The binder, a nanobody, covered a patch of a YbjN domain-containing protein from a Chloroflexota bacterium where strands displayed aromatic, aliphatic and arginine side chains, bordered by loops rich in acidic residues.

Target sequence: MSKLDPFLEHLRFLGYEVQPDEQYVRAYHPTRWNLLVREFRGGVLFTTFLGGSAYAKQHPEAYLALINALNRGATVARFYADKDNDLVMEAYWPGPYDRESFAQFMDLWDEDTREHLVQQRDAPRFFE

Starting nanobody: EVQLQESGGGLVQAGGSLRLSCAASGSISRYGEVGWYRQAPGKQREVVAVIVKDVPASYVDSVKGRFTISRDNAKNTVYLQMNSLKPEDTAVYYCNVNKFPVGEGEEWGKGTLVTVSS

This is the structural model for those sequences.
Amino acid sequence: MSKLDPFLEHLRFLGYEVQPDEQYVRAYHPTRWNLLVREFRGGVLFTTFLGGSAYAKQHPEAYLALINALNRGATVARFYADKDNDLVMEAYWPGPYDRESFAQFMDLWDEDTREHLVQQRDAPRFFE
Amino acid sequence: EVQLQESGGGLVQAGGSLRLSCAASGSISRYGEVGWYRQAPGKQREVVAVIVKDVPASYVDSVKGRFTISRDNAKNTVYLQMNSLKPEDTAVYYCNVNKFPVGEGEEWGKGTLVTVSS
């Protein structure tokens, strides 16, 4: 049984369509962020990407200030701009699967990456 | 939205090679996910190869080591190099691009037929 299997079952319960590939799992959802799910350093790494706009490129100090604010407010997620100026949103689960803890983790992930993002008044300017 | 057009399919003998190209009508740099899928007669469409951002490409086990996916954003093109072809690789091959973070922005090509004879 793969280490990921119970996490993938939980994602399916949440409505994700799960596509396990050789190197990683792609998980798709109609209303939640799609996820890239990987084993990483003995745990599980959850990643998604939000495309940076031309405005983000034109205003790098404001973009970094937004990213800093997201990190300051976050509980489980981390945020950074990659080489293409896209926002990476990522969280790491270090231990074994636990149903109740993972449910709480997913709620906090949604708060960090979705609710907190929409609370930033200027956020729509920075993303495609 | 971009439109995708595959080329490079055709008839090839087992052991041969083909290179599929997928030309986009516009920029593909904003698509974080690109992939190739195939559908053999009477079967469901299956993933062949995919790239998501800078993560190493992933392949279905049956083509690993024989096929290589790549993208060239400057040319707005996705490629599939297919080596050591087998009759079981016979299928219509489709390219796909996706913005990734939510379900919008997915685009499919019309497909190109690859036939591998024994």

Every structure and binding outcome here was computed rather than measured. Numbering is sequential along each chain and follows no antibody scheme. All edits were to the binder, and each design was compared with the parent sequence, the best up to that point.

## Design 1: Lys53Arg + Phe100Asp

In CDR2, Lys53 had rested on target Phe49 and formed salt bridges with Asp82, Asp84 and Asp86. In CDR3, Phe100 had nestled among target Asn34, Leu35, Leu36, Thr48 and Phe49. The predicted outcome was a large loss. No reliable pose emerged, but placing a carboxylate on that largely hydrophobic surface was probably costly.

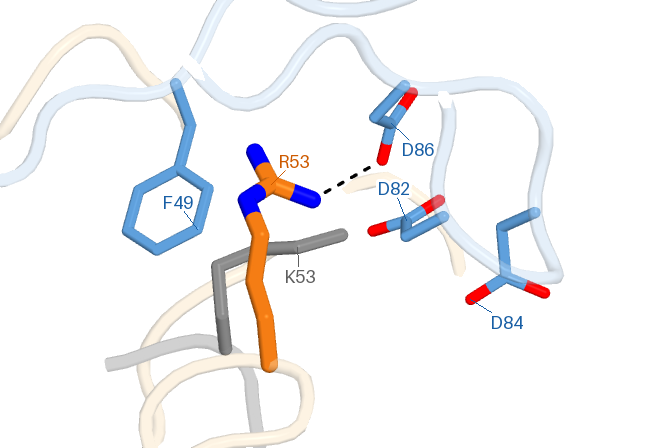
Lys53Arg, with the old side chain gray, the new one orange, and target Phe49, Asp82, Asp84 and Asp86 blue. These views use one predicted model apiece and draw its polar contacts as dashes; the text counts only contacts that most of the models share.

## Design 2: Pro101Ser

Pro101 in CDR3 had touched target Trp33, Phe49 and Leu50, with a backbone hydrogen bond to Asn34. The edited binder was predicted to perform like the parent sequence. Serine kept all but the Phe49 contact, suggesting that the proline ring was dispensable.

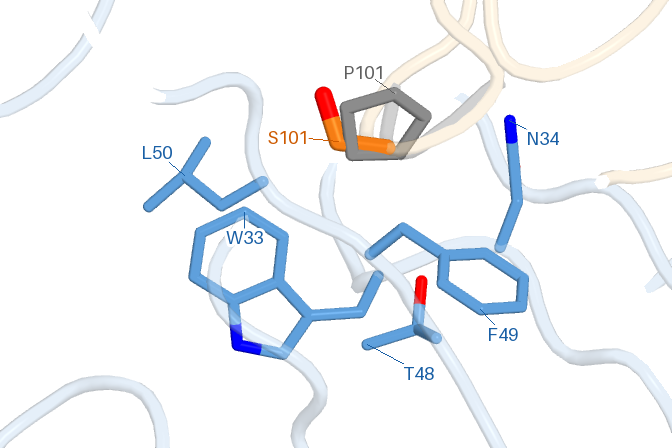
Pro101Ser beside target Trp33, Asn34, Phe49 and Leu50.

## Design 3: Ile51Val + Asn98Asp + Pro101Ala

Ile51 and Asn98 had only grazed target Tyr24 and Tyr28, respectively, while Pro101 lay against Trp33, Phe49 and Leu50. Modelled affinity held steady. Val51 and Asp98 remained peripheral, and Ala101 kept target Trp33 and the backbone bond to Asn34, which may have sufficed.

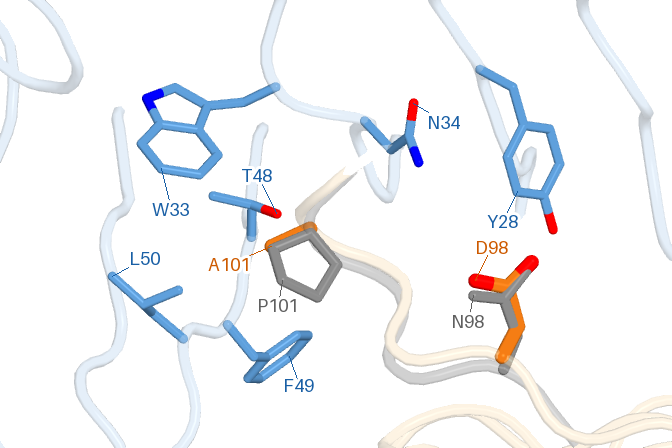
Pro101Ala and Asn98Asp with target Tyr28, Trp33 and Asn34.

## Design 4: Ser58Arg + Phe100Tyr

Ser58 in CDR2 had touched target Tyr24 and hydrogen-bonded to the backbone of Glu22 and Gln23; Phe100 had occupied the patch around Leu36 and Phe49. The computed verdict was an impaired binder. Arg58 traded its hydrogen bonds for a salt bridge with target Asp21, and binder Val50 lost hold of Tyr24. Tyr100 preserved the ring's contacts and added hydrogen bonds to the target backbone, making the bulky arginine the likelier, though unproven, cause.

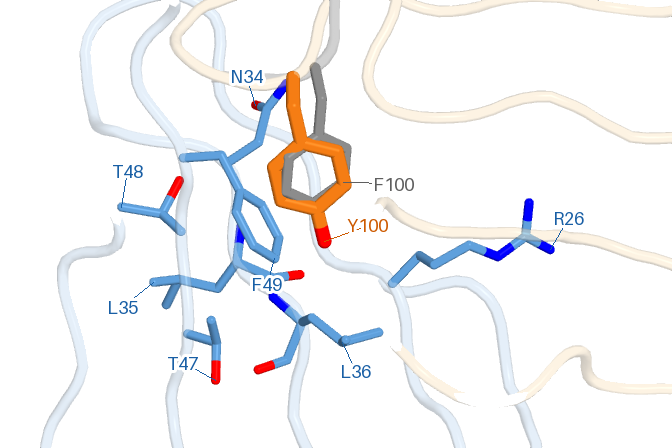
Phe100Tyr among target Asn34, Leu35, Leu36 and Phe49.

## Design 5: Val50Pro + Ser58Pro

Val50 in CDR2 had contacted target Tyr24 and Arg26, its backbone hydrogen-bonding to Tyr24, while Ser58 held the loop from Glu22 to Tyr24. The pair brought a large loss in predicted binding. The binder could not be placed with confidence. Proline lacks an amide hydrogen and restricts the backbone, so either edit may have distorted CDR2.

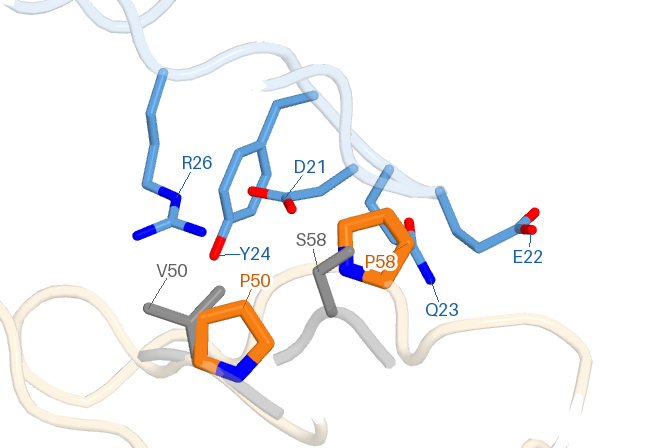
Ser58Pro and Val50Pro laid onto the earlier design's pose, near target Glu22, Gln23, Tyr24 and Arg26.

## Design 6: Val55Thr + Pro56Tyr

In CDR2, Val55 had leaned on target Tyr24, Leu36 and Arg38, whereas Pro56 scarcely reached Tyr24. This binder was expected to match the parent sequence. Thr55 made no lasting contact, but Tyr56 covered target Tyr24, Leu36 and Phe49, perhaps compensating for its neighbour.

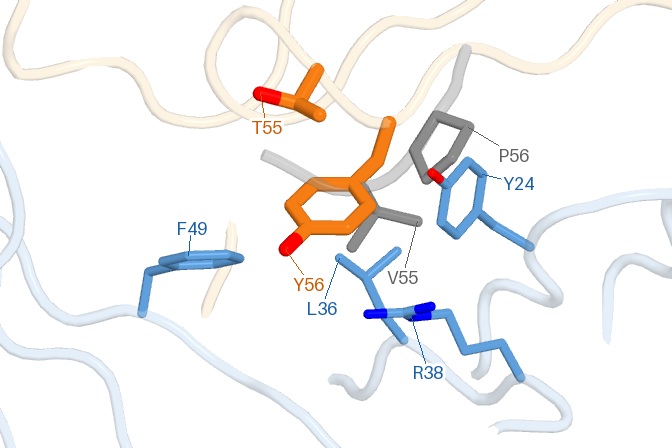
Pro56Tyr and Val55Thr with target Tyr24, Leu36, Arg38 and Phe49, the old binder laid onto the new pose.

## Design 7: Pro101Leu

Pro101 had sat against target Trp33, Phe49 and Leu50. With leucine there, predicted affinity was essentially unchanged. Leu101 retained Phe49 and Leu50 but gave up Trp33 and the backbone bond to Asn34, again suggesting a permissive position.

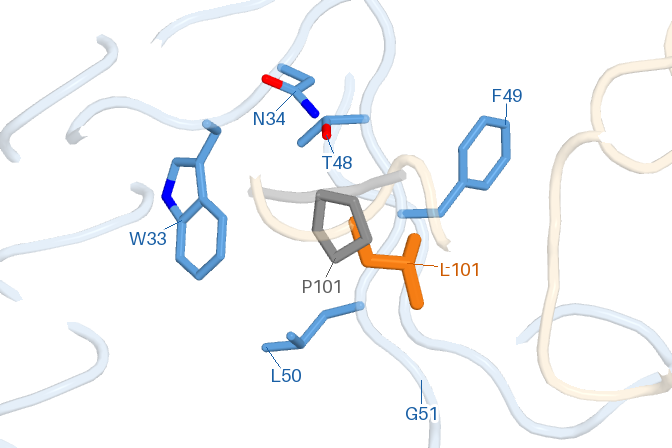
Pro101Leu near target Trp33, Asn34, Phe49 and Leu50.

## Design 8: Ile51Val + Ser58Glu + Phe100Leu

Ile51 had brushed target Tyr24, Ser58 had bonded to Glu22 and Gln23, and Phe100 had spanned Asn34 to Leu36, Thr48 and Phe49. The prediction was a weaker binder. Val51 stayed marginal, and Glu58 lost the Glu22 bond. Leu100 touched only target Phe49 and Gly51. Both the missing ring and the added acid beside an acidic loop could have contributed.

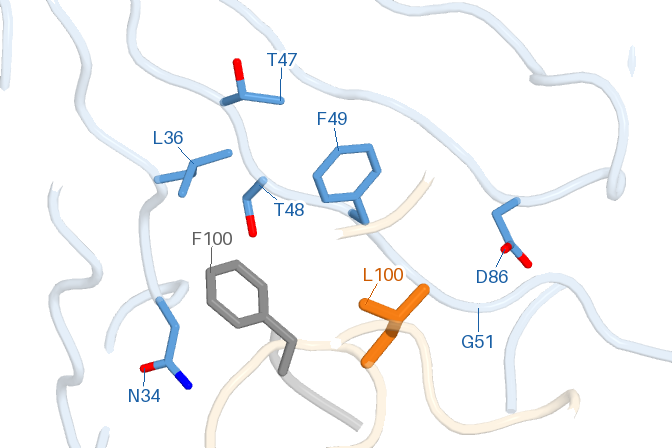
Phe100Leu with target Asn34, Leu36, Phe49 and Gly51.

## Design 9: Val55Tyr

Val55 had met target Tyr24, Leu36 and Arg38. The computed outcome was a gain, and this design became the parent sequence. Tyr55 kept Tyr24 and Leu36 and reached Phe49. Its ring probably covered this hydrophobic surface more fully, outweighing the bonds that binder Glu33 and Tyr37 lost to target Arg26.

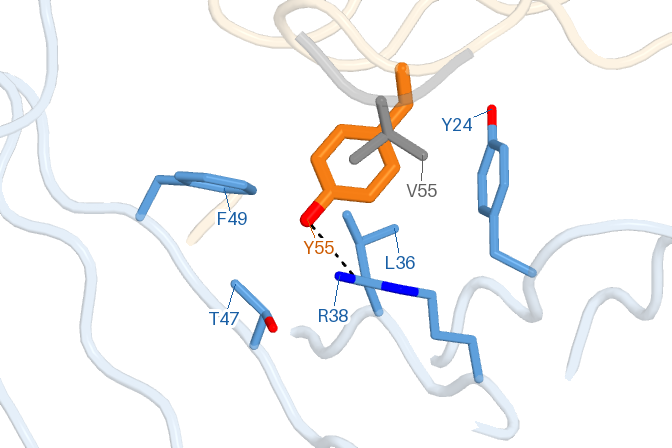
Val55Tyr among target Tyr24, Leu36, Arg38 and Phe49.

## Design 10: Pro56Leu + Phe100Leu

In the new parent sequence, Pro56 had contacted target Gln23 and Tyr24, and Phe100 had added Tyr28 to its earlier partners. The edited binder was predicted to fall far short of it. The pose shifted, with Leu56 on target Tyr24 and Phe49, and Leu100 on only Phe49 and Asp86. Leucine again seemed unable to anchor CDR3 as the ring had, although its effect was not isolated.

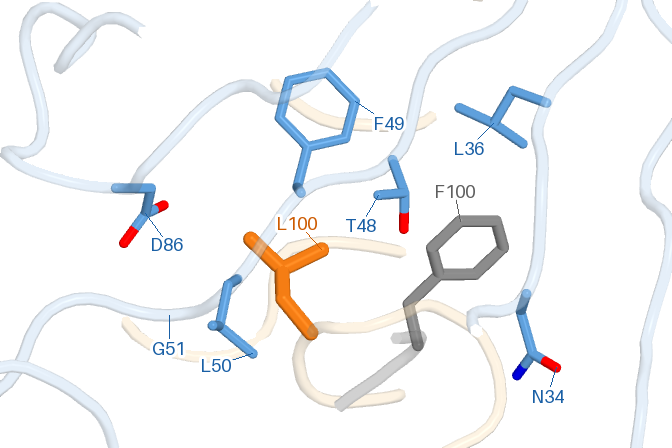
Phe100Leu beside target Asn34, Leu36, Phe49 and Asp86.

## Design 11: Arg30Tyr + Lys53Arg + Phe100Val

Arg30 in CDR1 had touched target Glu128, Lys53 had paired with the aspartate cluster, and Phe100 had filled the hydrophobic patch. Modelled affinity dropped sharply. Tyr30 still met Glu128, but Arg53 kept a salt bridge only to Asp82, and Val100 reached only Phe49. Poorer charge pairing and thinner packing were both plausible causes.

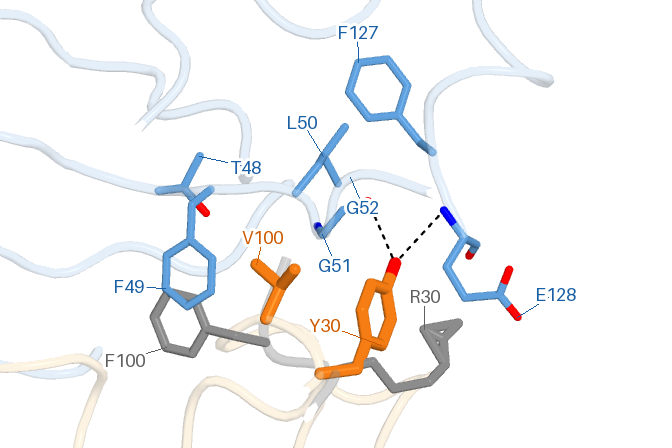
Phe100Val and Arg30Tyr with target Thr48, Phe49 and Glu128.

## Design 12: Asp54Glu

Asp54 in CDR2 had formed a salt bridge with target Lys83, close to the like-charged Asp84. The modelled verdict was a poorer binder. Glu54 touched Lys83 without bridging to it and remained near Asp84. The extra methylene apparently spoiled the attraction without relieving the repulsion.

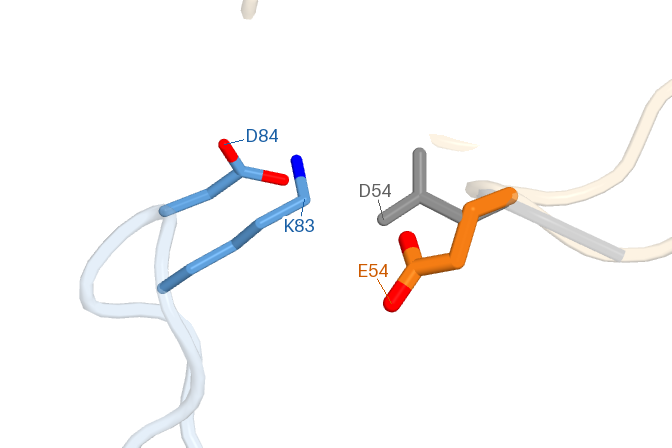
Asp54Glu beside target Lys83 and Asp84.

## Design 13: Val50Glu

Val50 had rested against target Arg26. The result was a large predicted loss. Glu50 gained a salt bridge with Arg26, while binder Ser58 lost a hydrogen bond to target Asp21. These contacts hardly explained such a drop; the cost of stripping water from a partly buried carboxylate was one possibility.

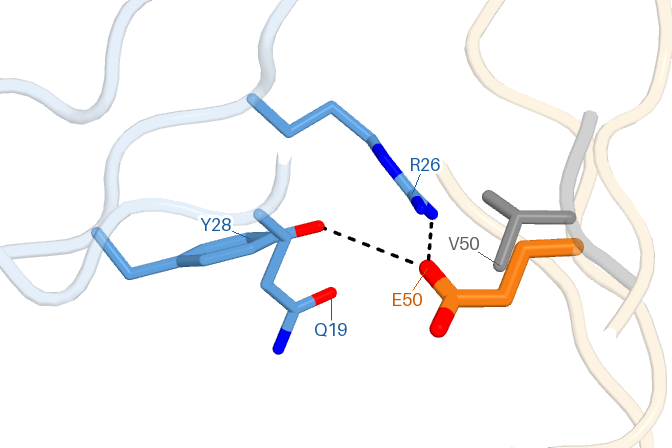
Val50Glu near target Gln19, Arg26 and Tyr28.

## Design 14: Lys53Gly + Tyr55Phe + Tyr59Phe

Lys53 had engaged target Phe49 and the aspartates, Tyr55 had covered Tyr24, Leu36 and Phe49, and Tyr59 had skimmed Asp21. In the prediction, this binder greatly underperformed the parent sequence. Gly53 lost every salt bridge, Phe55 lay on target Tyr24, Leu36 and Arg38, and Phe59 stayed peripheral. Removing the lysine's charge seemed the likeliest cause, though it was not tested alone.

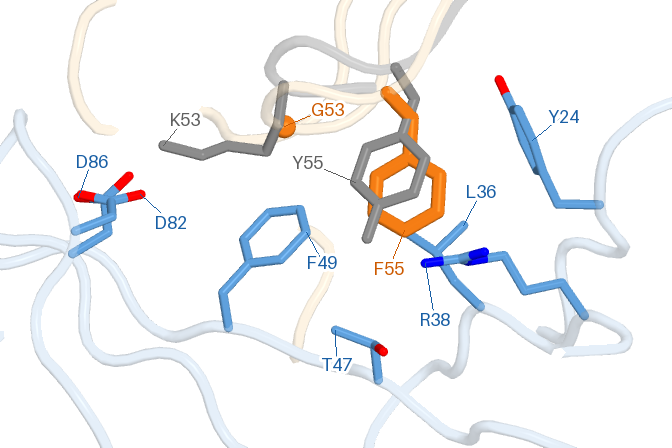
Tyr55Phe and Lys53Gly with target Tyr24, Leu36, Phe49, Asp82 and Asp86.

## Design 15: Glu33Asp

Glu33 in CDR1 had both hydrogen-bonded to target Tyr28 and lain against it. Computed affinity went down. Asp33 preserved the bond but lost the packing, suggesting that glutamate's length mattered.

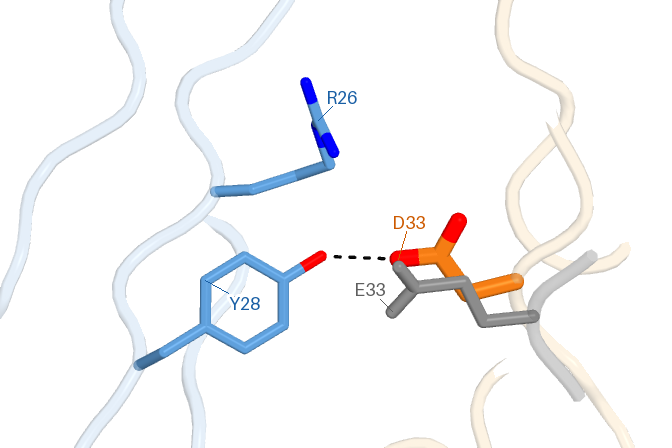
Glu33Asp beside target Arg26 and Tyr28.

## Design 16: Arg30Lys + Pro101Ala

Arg30 had contacted target Glu128, and Pro101 had touched Trp33, Phe49 and Leu50. The predicted verdict was an improved binder, and both edits were carried forward. Lys30 kept Glu128, while Ala101 kept Trp33, Leu50 and the backbone bond to Asn34. Binder Glu33 regained its salt bridge with target Arg26, which may have helped, but neither edit could be credited alone.

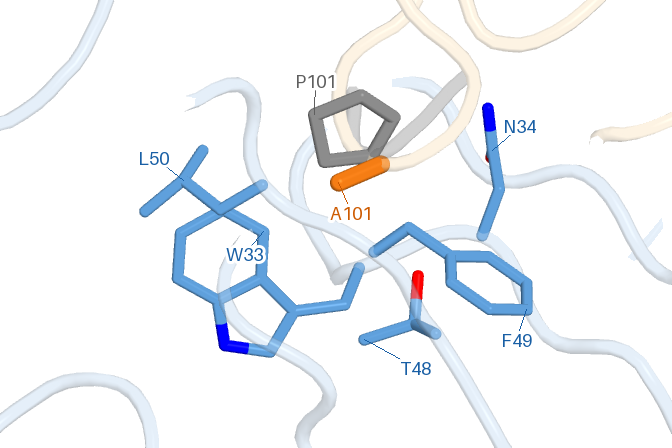
Pro101Ala near target Trp33, Asn34 and Leu50.

## Design 17: Pro56Ser + Phe100Tyr + Gly103Val

Pro56 had met target Gln23 and Tyr24, Phe100 had held the hydrophobic patch, and Gly103 in CDR3 had barely reached Asn34. The modelled outcome was a gain, and all three edits entered the parent sequence. Ser56 hydrogen-bonded through its backbone to target Gln23, Tyr100 preserved most of the ring's packing, and Val103 reached Thr31. Binder Tyr37 also recovered its bond to target Arg26. The combination may have widened the interface while keeping its aromatic anchor.

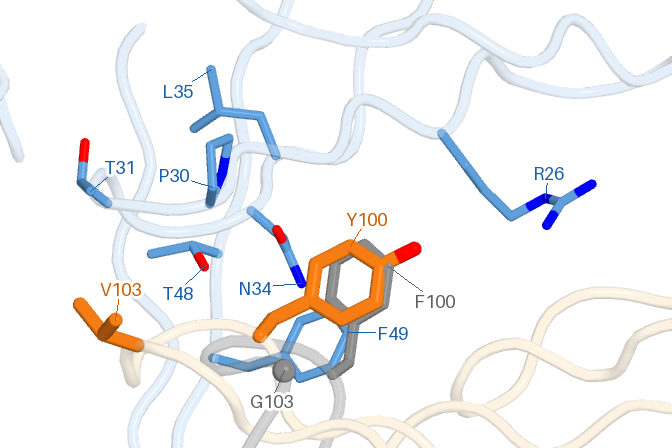
Phe100Tyr and Gly103Val with target Thr31, Asn34, Leu35 and Phe49.

## Design 18: Glu33Pro + Val50Thr + Lys99Glu

Glu33 had engaged target Arg26 and Tyr28, Val50 had touched Arg26, and the backbone of Lys99 in CDR3 had bonded to Asn34. This binder was predicted to perform far below the parent sequence. No trustworthy pose was found. Losing the acid at 33 was a plausible cause, as were added polarity at 50 and reversed charge at 99.

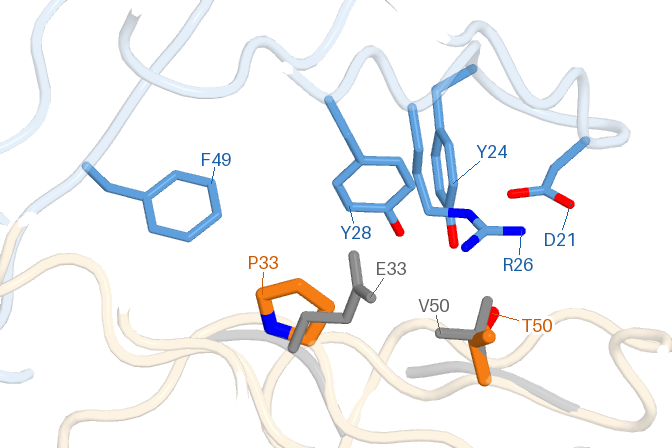
Glu33Pro and Val50Thr laid onto the earlier design's pose, near target Tyr24, Arg26 and Tyr28.

## What the predictions favored

Design 17 was the best overall, with far better predicted binding than the start. It carried Arg30Lys + Val55Tyr + Pro56Ser + Phe100Tyr + Pro101Ala + Gly103Val.

Final sequence: EVQLQESGGGLVQAGGSLRLSCAASGSISKYGEVGWYRQAPGKQREVVAVIVKDYSASYVDSVKGRFTISRDNAKNTVYLQMNSLKPEDTAVYYCNVNKYAVVEGEEWGKGTLVTVSS

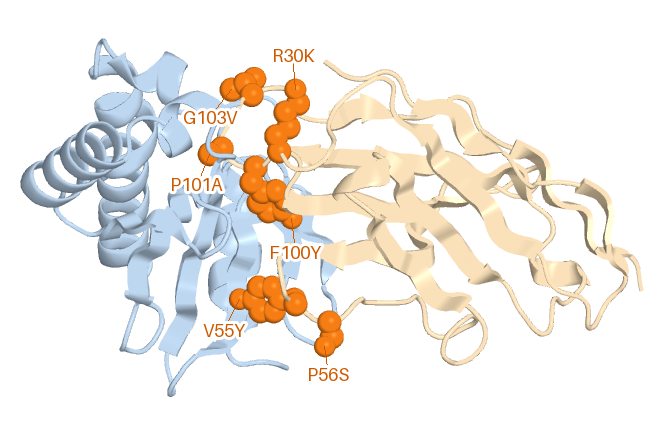
The whole final complex, with the target pale blue, the binder pale orange and side chains that differ from the start as orange spheres.

The predictions favored aromatic rings at binder positions 55 and 100. In the confidently modelled final interface, Tyr55 lay on target Tyr24 and Leu36 and hydrogen-bonded to Arg38, while Tyr100 covered Asn34, Leu35, Leu36 and Phe49. Phenylalanine also served at 100, but every design lacking a ring there fared worse, always alongside other edits. Binder Val52, never edited, shared this hydrophobic surface.

Around that core, the preference was for charges of suitable reach: binder Glu33 against target Arg26 and Tyr28, Lys53 against Asp82 and Asp86, and Asp54 against Lys83. CDR3 also held target Asn34 through backbone hydrogen bonds. Position 101 accepted proline, serine, alanine or leucine, while Lys30, Ser56 and Val103 were supported only in combinations.

The predictions argued against shortening Glu33, lengthening Asp54 or replacing the small hydrophobic Val50 with glutamate, even for a new salt bridge. Less directly, combined edits also warned against replacing Lys53, putting long charged side chains at 58, or introducing proline at 33, 50 or 58.